A binder for this site on the plasmid stabilization system protein from Pasteurellaceae has to reconcile two kinds of chemistry. A patch of exposed leucines offers nonpolar surface to bury, but it is bordered by acidic and basic side chains that are costly to strip of water unless they find new partners. All structures and binding effects described here are predicted by computation, and none has been measured.

The target sequence is: MLKAFVISEQAKKDLSNIFDSVSDYTGSVTSAAKLREAFFDKFELIRLLPKTGKQRNDDTRETFCRHYRVVYREFDDRVEILTVIHSRRKYPQ

The starting design, a 91-residue minibinder, is: SSPEMIAEIKTLIAQAKALLEKIGKKDPAIYTKNEEEVIAVARRVYVKFVQSINKYLSETPPEDIDEDDLDAFISELKHLKAFLQKLAAKN

Folding the sequences together gives this model.
Amino acid sequence: MLKAFVISEQAKKDLSNIFDSVSDYTGSVTSAAKLREAFFDKFELIRLLPKTGKQRNDDTRETFCRHYRVVYREFDDRVEILTVIHSRRKYPQ
Amino acid sequence: SSPEMIAEIKTLIAQAKALLEKIGKKDPAIYTKNEEEVIAVARRVYVKFVQSINKYLSETPPEDIDEDDLDAFISELKHLKAFLQKLAAKN
């Protein structure tokens, strides 16, 4: 059964801040739009394949999108995106 | 080693592609509406993921390739392959 993905209130704030920051520093709405597309492509992967992310100590998993770590939790009917934080590691998506 | 991991990535990409082709050749009546949606999502995920991997390999000089990134690609491709194998096995 294909699970939905749900973006938590915290993750919504994280993404909004990231998109605003990228738009401000690049001067490009296109760069922010491409990053948004990359995140949603990652969320599609996560809801299809929830177990691909590296398991953390607390029932959550993490994966990467570009320069950001995406932390999520799997439920029976959905995957919830909990937070999106800056990563020191480059990721090519 | 990075060359061996890249070769494994290419093998997994080809294997996942072959599984998607096998699924596309099956009588569509064997799949429920929900399964048709899953297959459509799996195709989009495959295409976007392959594009992402190819972009990484083309833009990253060999000396800058991080084996942790390659390992992540391998892990994601193995999960996708296993998932597609289940869809392809349906009668």

On the binder's second helix, Val41, Val45 and Phe49 cover target Leu2, Leu45 and Leu48, while binder Arg44 and Lys48 form salt bridges with target Glu44 and Glu37. On its third helix, Glu76 pairs with target Lys42, His79 lies against target Lys51 and Thr52, and Leu80 and Phe83 meet target Leu49. Mutations always refer to the binder, and each variant is built on and compared with the best design so far, called the template.

## Variant 1: D68E and A72N

With D68E and A72N, the modelled interaction gets stronger. The contacts do not explain the gain. On the third helix, binder residue 68 gives up its salt bridge to target Arg89, and neither new side chain finds a lasting partner. Binder His79 also loses its hydrogen bond to the backbone of target Lys51. Both mutations pass into the template.

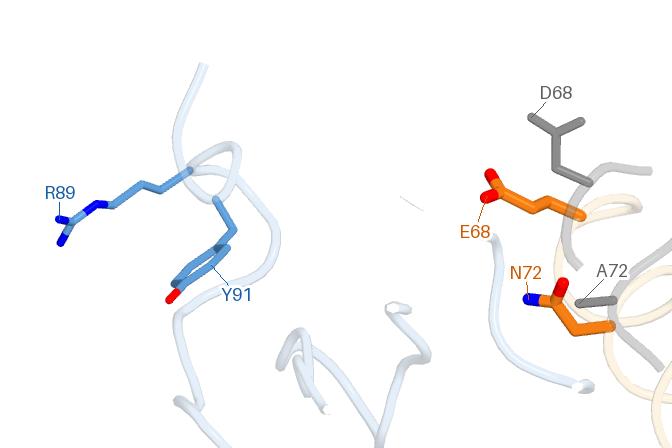
D68E and A72N, with old side chains in gray, new ones in orange, and target Arg89 and Tyr91 in blue. Each close-up shows one of several predicted models, with close polar atoms joined by dashes; only those that persist from model to model count as bonds in the text.

## Variant 2: E35W and A42L

The second-helix pair E35W and A42L is predicted to destabilize the complex. Binder residue 35 has no persistent contact in either form, while Leu42 loses the light touch that alanine makes with target Leu48. The binder adopts a different pose, possibly because the added bulk fits the original one poorly. The template is kept.

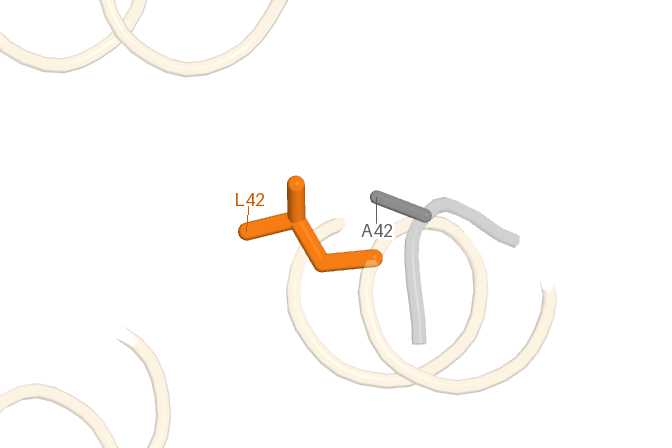
A42L, with the old binder overlaid on the new pose and no target residue near enough to draw.

## Variant 3: E35G and E37D

E35G with E37D makes the modelled interaction much weaker, and neither is retained. Binder Glu37 rests against target Leu2, but the shorter aspartate does not, and the binder sits differently. Its residue 35 remains unengaged. Glycine and aspartate both favor helices less than glutamate does, so a less stable second helix may contribute.

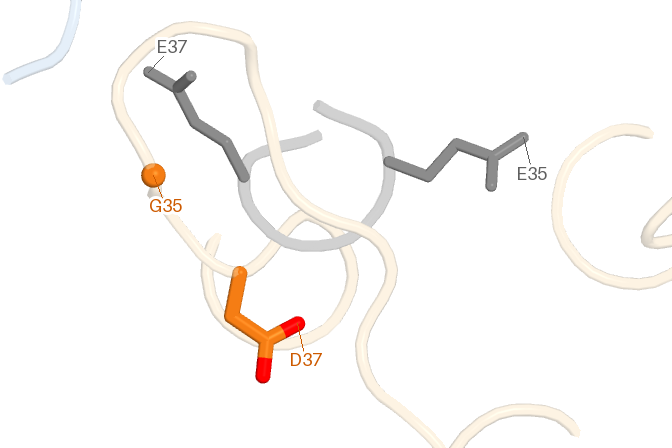
E37D and E35G, with the old binder superimposed on the new pose and no target residue within drawing range.

## Variant 4: F49L and D69K

Together, F49L and D69K are predicted to stabilize the complex greatly. Binder Leu49 preserves the contact that phenylalanine makes with target Leu45. On the third helix, where Asp69 has no regular partner, Lys69 lies against target Phe64 and hydrogen-bonds to the backbone of target Arg66. Lysine suits such a spot, combining a hydrocarbon stem that can cover a ring with an amine that can reach a carbonyl.

Binder Glu68 now meets target Phe64 too, although it nears the like-charged target Glu62, and binder Arg44 settles against target Glu44. In exchange, binder Glu37 leaves target Leu2 and binder Lys48 loses a salt bridge to target Asp41. The added contacts around Phe64 plausibly drive the gain, but neither mutation is tested alone. This variant becomes the template.

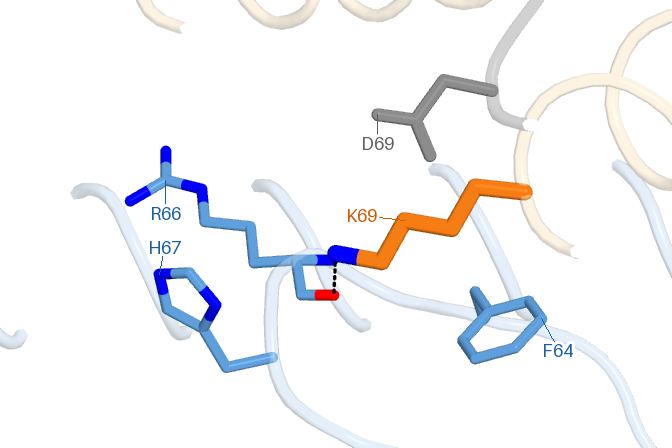
D69K beside target Phe64, Arg66 and His67.

## Variant 5: V45N and L49V

After V45N and L49V, the modelled interaction is far weaker, so the template stands. No reliable binding arrangement emerges. In the template, binder Val45 nestles among target Glu44, Leu45 and Leu48, and binder Leu49 also touches target Leu45. A polar amide and a shortened neighbor would probably cover this nonpolar surface poorly.

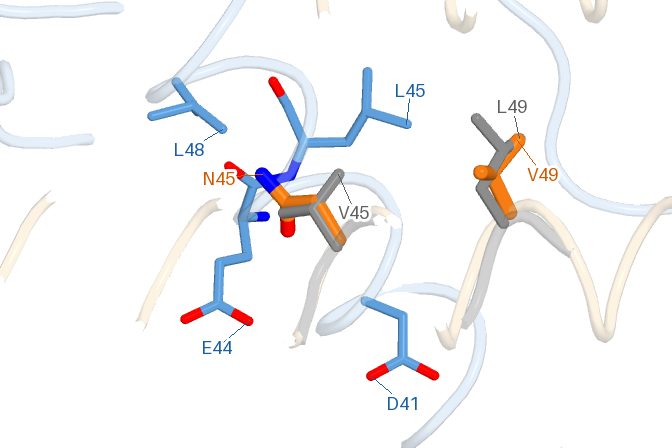
V45N and L49V placed on the earlier pose, with target Asp41, Glu44, Leu45 and Leu48.

## Variant 6: V38I and E76Q

A large destabilization is predicted for V38I with E76Q, and the pair is dropped. Binder Val38 grazes target Leu2 and Leu48, whereas isoleucine contacts target Met1. Binder Gln76 stays against target Leu45 and Thr52, but the salt bridge to target Lys42 becomes a hydrogen bond, and the bond to target Thr63 disappears. Losing the charge is a likely cause, though V38I may share responsibility.

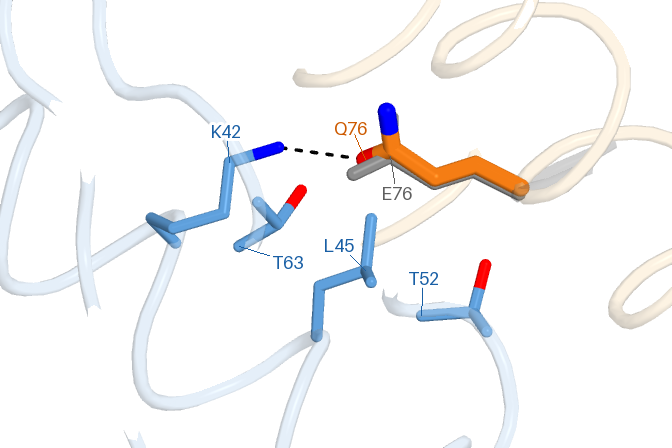
E76Q among target Lys42, Leu45, Thr52 and Thr63.

## Variant 7: E76M and L80M

Introducing E76M and L80M sharply weakens the modelled interaction. Binder Met76 still covers target Leu45 and Thr52 but cannot reproduce glutamate's polar bonds to target Lys42 and Thr63. Binder Met80 adds target Leu48 to the existing contact with target Leu49, while contacts along the second helix are reshuffled. The extra nonpolar reach apparently does not offset these changes, and the template is unchanged.

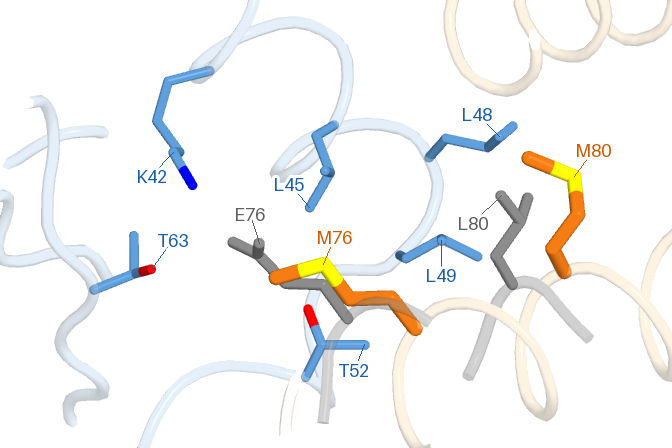
E76M and L80M with target Lys42, Leu45, Leu48, Leu49, Thr52 and Thr63.

## Variant 8: A42M and R44P

A42M and R44P are predicted to destabilize the complex severely and are set aside. The binder changes pose, losing both Arg44's salt bridge to target Glu44 and Ala42's faint contact with target Leu48. Proline lacks a backbone amide hydrogen and may distort the second helix, while methionine may be too large for its position.

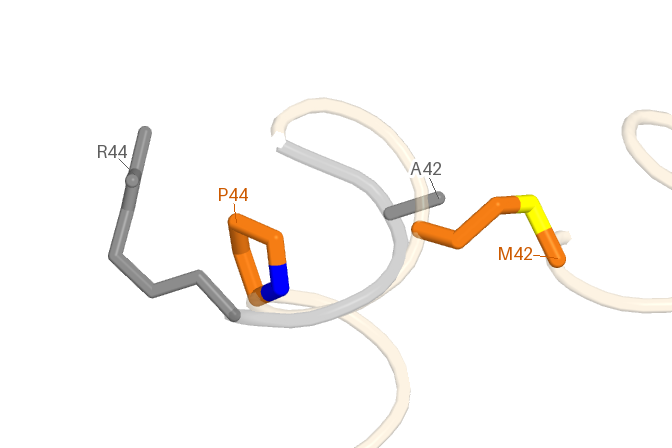
R44P and A42M, with the old binder overlaid on the new pose and no target residue close enough to show.

## Variant 9: N34M and H79L

The combination of N34M and H79L gives a much weaker modelled interaction and is not kept. The binder cannot be placed with confidence, so only the old contacts offer clues. Its Asn34 merely brushes target Met1, but its His79 lies against target Leu49, Lys51 and Thr52 and hydrogen-bonds to the Lys51 backbone. Leucine may be a poor match for this partly polar loop.

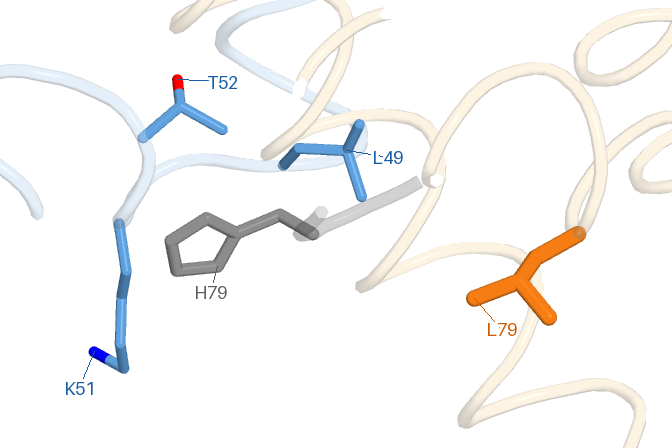
H79L placed on the earlier pose, near target Leu49, Lys51 and Thr52.

## Variant 10: V45S and N72H

With V45S and N72H, the predicted complex is far less stable, and the template stays. The variant's placement is uncertain. Serine is smaller and more polar than binder Val45, which faces target Leu45 and Leu48. Binder Asn72, in the current template, hydrogen-bonds to target Thr63 and touches target Phe64, a geometry that histidine may not reproduce. Either change could account for the loss.

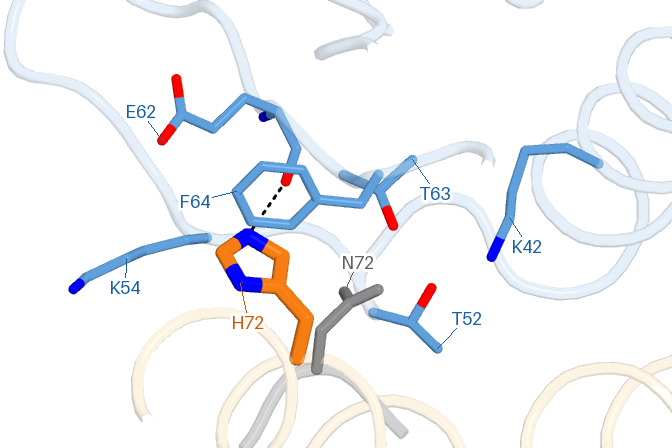
N72H with surrounding target residues, including Glu62, Thr63 and Phe64.

## Variant 11: V45I and K48H

V45I and K48H weaken the modelled interaction greatly, and neither is carried forward. As the binder shifts, its Ile45 only skims target Leu45, and its His48 loses lysine's contact with target Asp41. Binder Val41 and Leu49 also come away from their leucine partners. An extra methyl group may overfill the space at position 45, although replacing a positive charge beside target acids could matter as much.

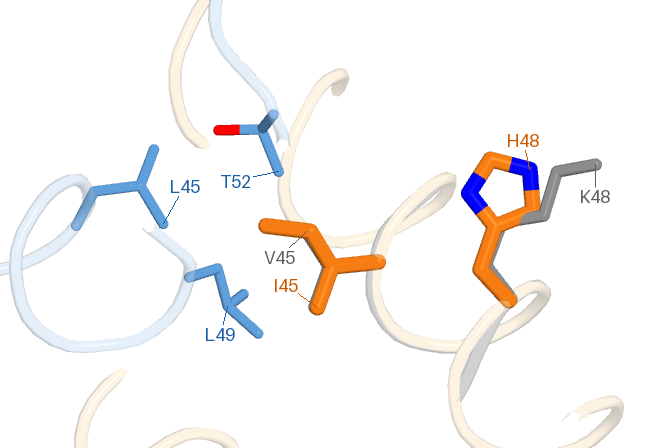
V45I and K48H, with the old binder overlaid on the new pose beside target Leu45, Leu49 and Thr52.

## Variant 12: H79Y and L80F

Pairing H79Y with L80F is predicted to destabilize the complex substantially. The binder takes up another pose, in which neither aromatic ring keeps the former contacts with the target loop spanning Leu49 to Thr52. Enlarging adjacent side chains together may crowd this part of the interface. The template remains in place.

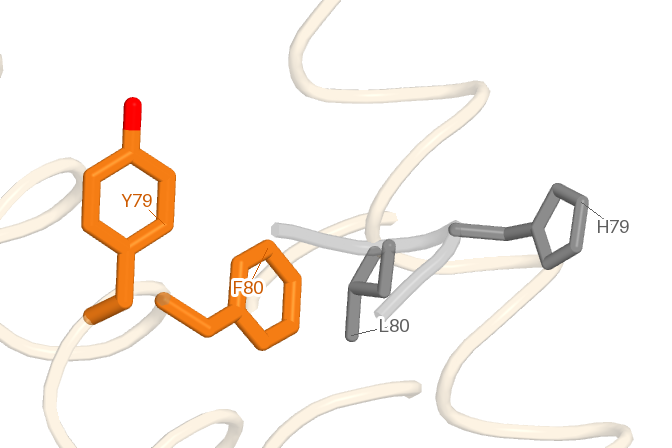
H79Y and L80F, with the old binder superimposed on the new pose and no target residue near enough to appear.

## Variant 13: V45L and H79L

The modelled interaction gets far weaker with V45L and H79L, which are both discarded. No dependable pose is available to show what replaces binder Val45's contacts with the target helix or binder His79's with the adjoining loop. Both mutations add hydrophobic character, suggesting that this alone is no substitute for matching shape and polarity.

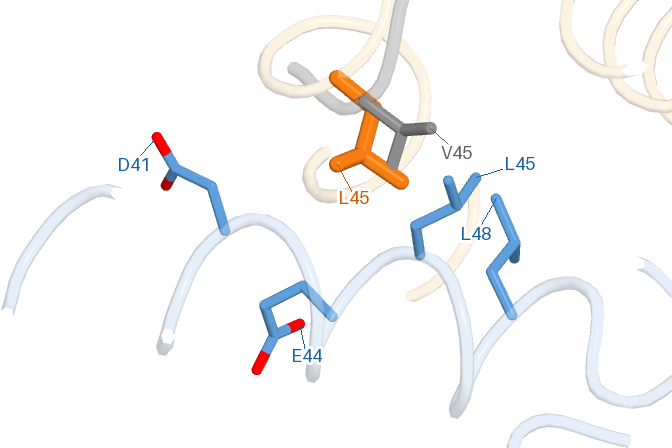
V45L with target Asp41, Glu44, Leu45 and Leu48.

## Variant 14: H79T and L80V

H79T and L80V bring a large predicted loss of stability, leaving the template as it is. Binder Thr79 still touches target Leu49 and Thr52 but no longer reaches target Lys51, while binder Val80 keeps its contact with target Leu49. Farther away, binder Lys69 separates from target Phe64. These short, beta-branched residues probably fill the interface less well and are less suited to a helix.

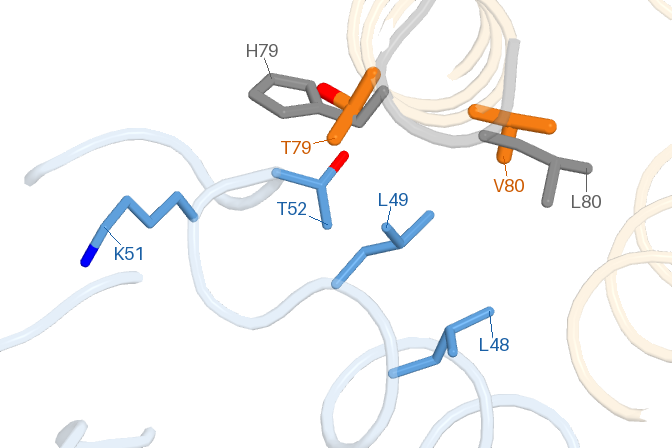
H79T and L80V facing target Leu48, Leu49, Lys51 and Thr52.

## Variant 15: E68D and F83L

E68D and F83L strengthen the modelled interaction, and both enter the template. Binder Asp68 stays on target Phe64, shedding both the unfavorable approach to target Glu62 and a salt bridge to target Arg69. Binder Leu83 covers target Leu48 and Leu49, as phenylalanine does.

Elsewhere, binder Glu37 returns to target Leu2 and binder Lys48 regains its salt bridge to target Asp41. Binder Val41 and Arg44 lose packing against target Glu44, and Arg44 approaches the like-charged target Arg47. The gain may reflect a small adjustment across the interface.

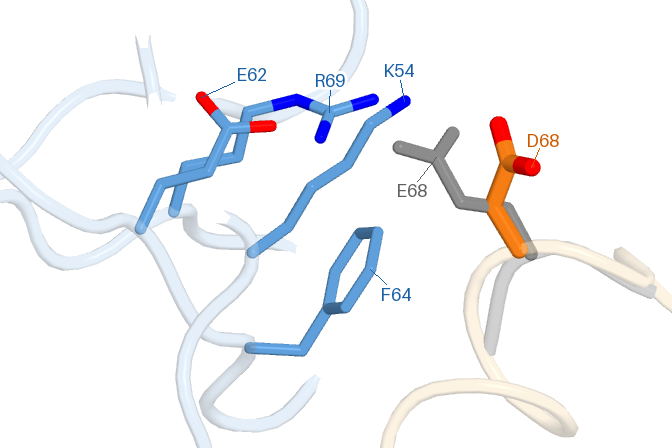
E68D near target Lys54, Glu62, Phe64 and Arg69.

## Variant 16: D68R and H79Y

D68R with H79Y leaves the modelled interaction essentially unchanged, so the template is retained. Binder Arg68 maintains contact with target Phe64 despite the reversed charge, and binder Lys69 gains a hydrogen bond to target His67. Binder Tyr79 covers target Leu49, Lys51 and Thr52, just as histidine does. This tolerance suggests that the loss in variant 12 arises from L80F or from the combination, although the templates differ.

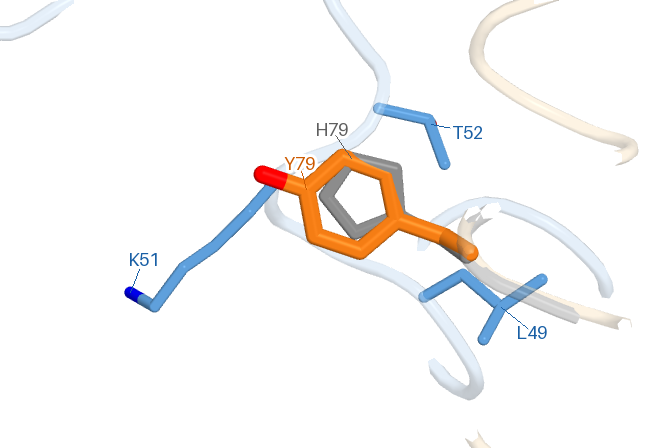
H79Y against target Leu49, Lys51 and Thr52.

## Variant 17: E36L and D68E

Predicted stability is about the same with E36L and D68E, and neither is adopted. Binder residue 36 makes no sustained contact before or after. Binder Glu68 remains on target Phe64 and recovers the salt bridge to target Arg69 along with the proximity to target Glu62, effects that may cancel. This hints that F83L contributes to the gain in variant 15, without isolating it.

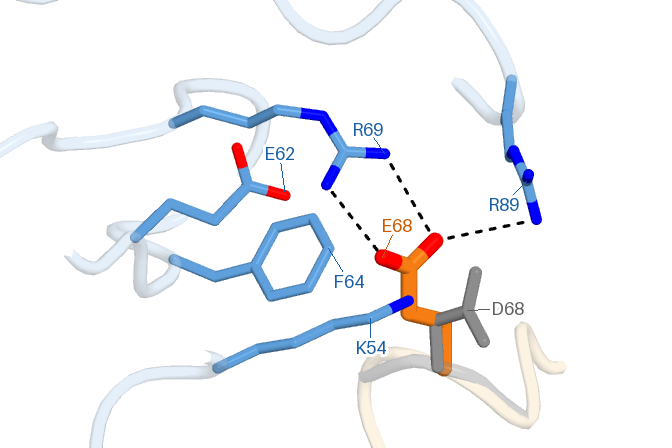
D68E with target Lys54, Glu62, Phe64, Arg69 and Arg89.

## What the predictions favor

The best design is variant 15, which carries F49L, D69K, A72N and F83L, with position 68 restored to aspartate. Its modelled interaction is far stronger than that of the starting design, and its interface is predicted with confidence.

Its sequence is: SSPEMIAEIKTLIAQAKALLEKIGKKDPAIYTKNEEEVIAVARRVYVKLVQSINKYLSETPPEDIDEDKLDNFISELKHLKALLQKLAAKN

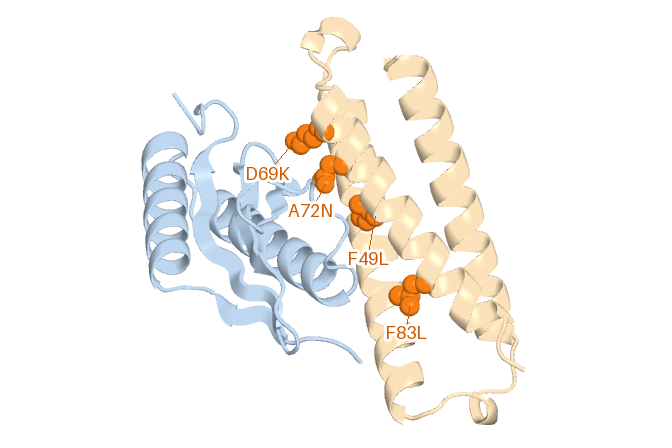
The final complex, with the target in pale blue, the binder in pale orange and side chains that differ from the start as orange spheres.

The predictions favor moderately sized aliphatic side chains over the target's leucines: valine at binder positions 38, 41 and 45, and leucine at 49, 80 and 83. Every variant that replaces binder Val45 or Leu80 fares much worse, though each also carries another mutation.

Around this core, they favor matched polar groups. Binder Arg44 and Lys48 pair with target Glu44, Glu37 and Asp41, and binder Glu76 engages target Lys42 and Thr63. Binder Lys69 and Asn72 extend the interface to target Thr63, Phe64 and Arg66, while binder Ser75 bonds to the backbone of target Thr52. Binder position 79 appears to suit a ring with a polar group, either histidine or tyrosine, whereas position 68 accepts either charge.

The changes to avoid, on these predictions, are polar or larger residues at binder position 45, removal of the charge at 76, aliphatic or small residues at 79, added bulk at 42, reshaping of Leu80, and glycine or proline within the second helix.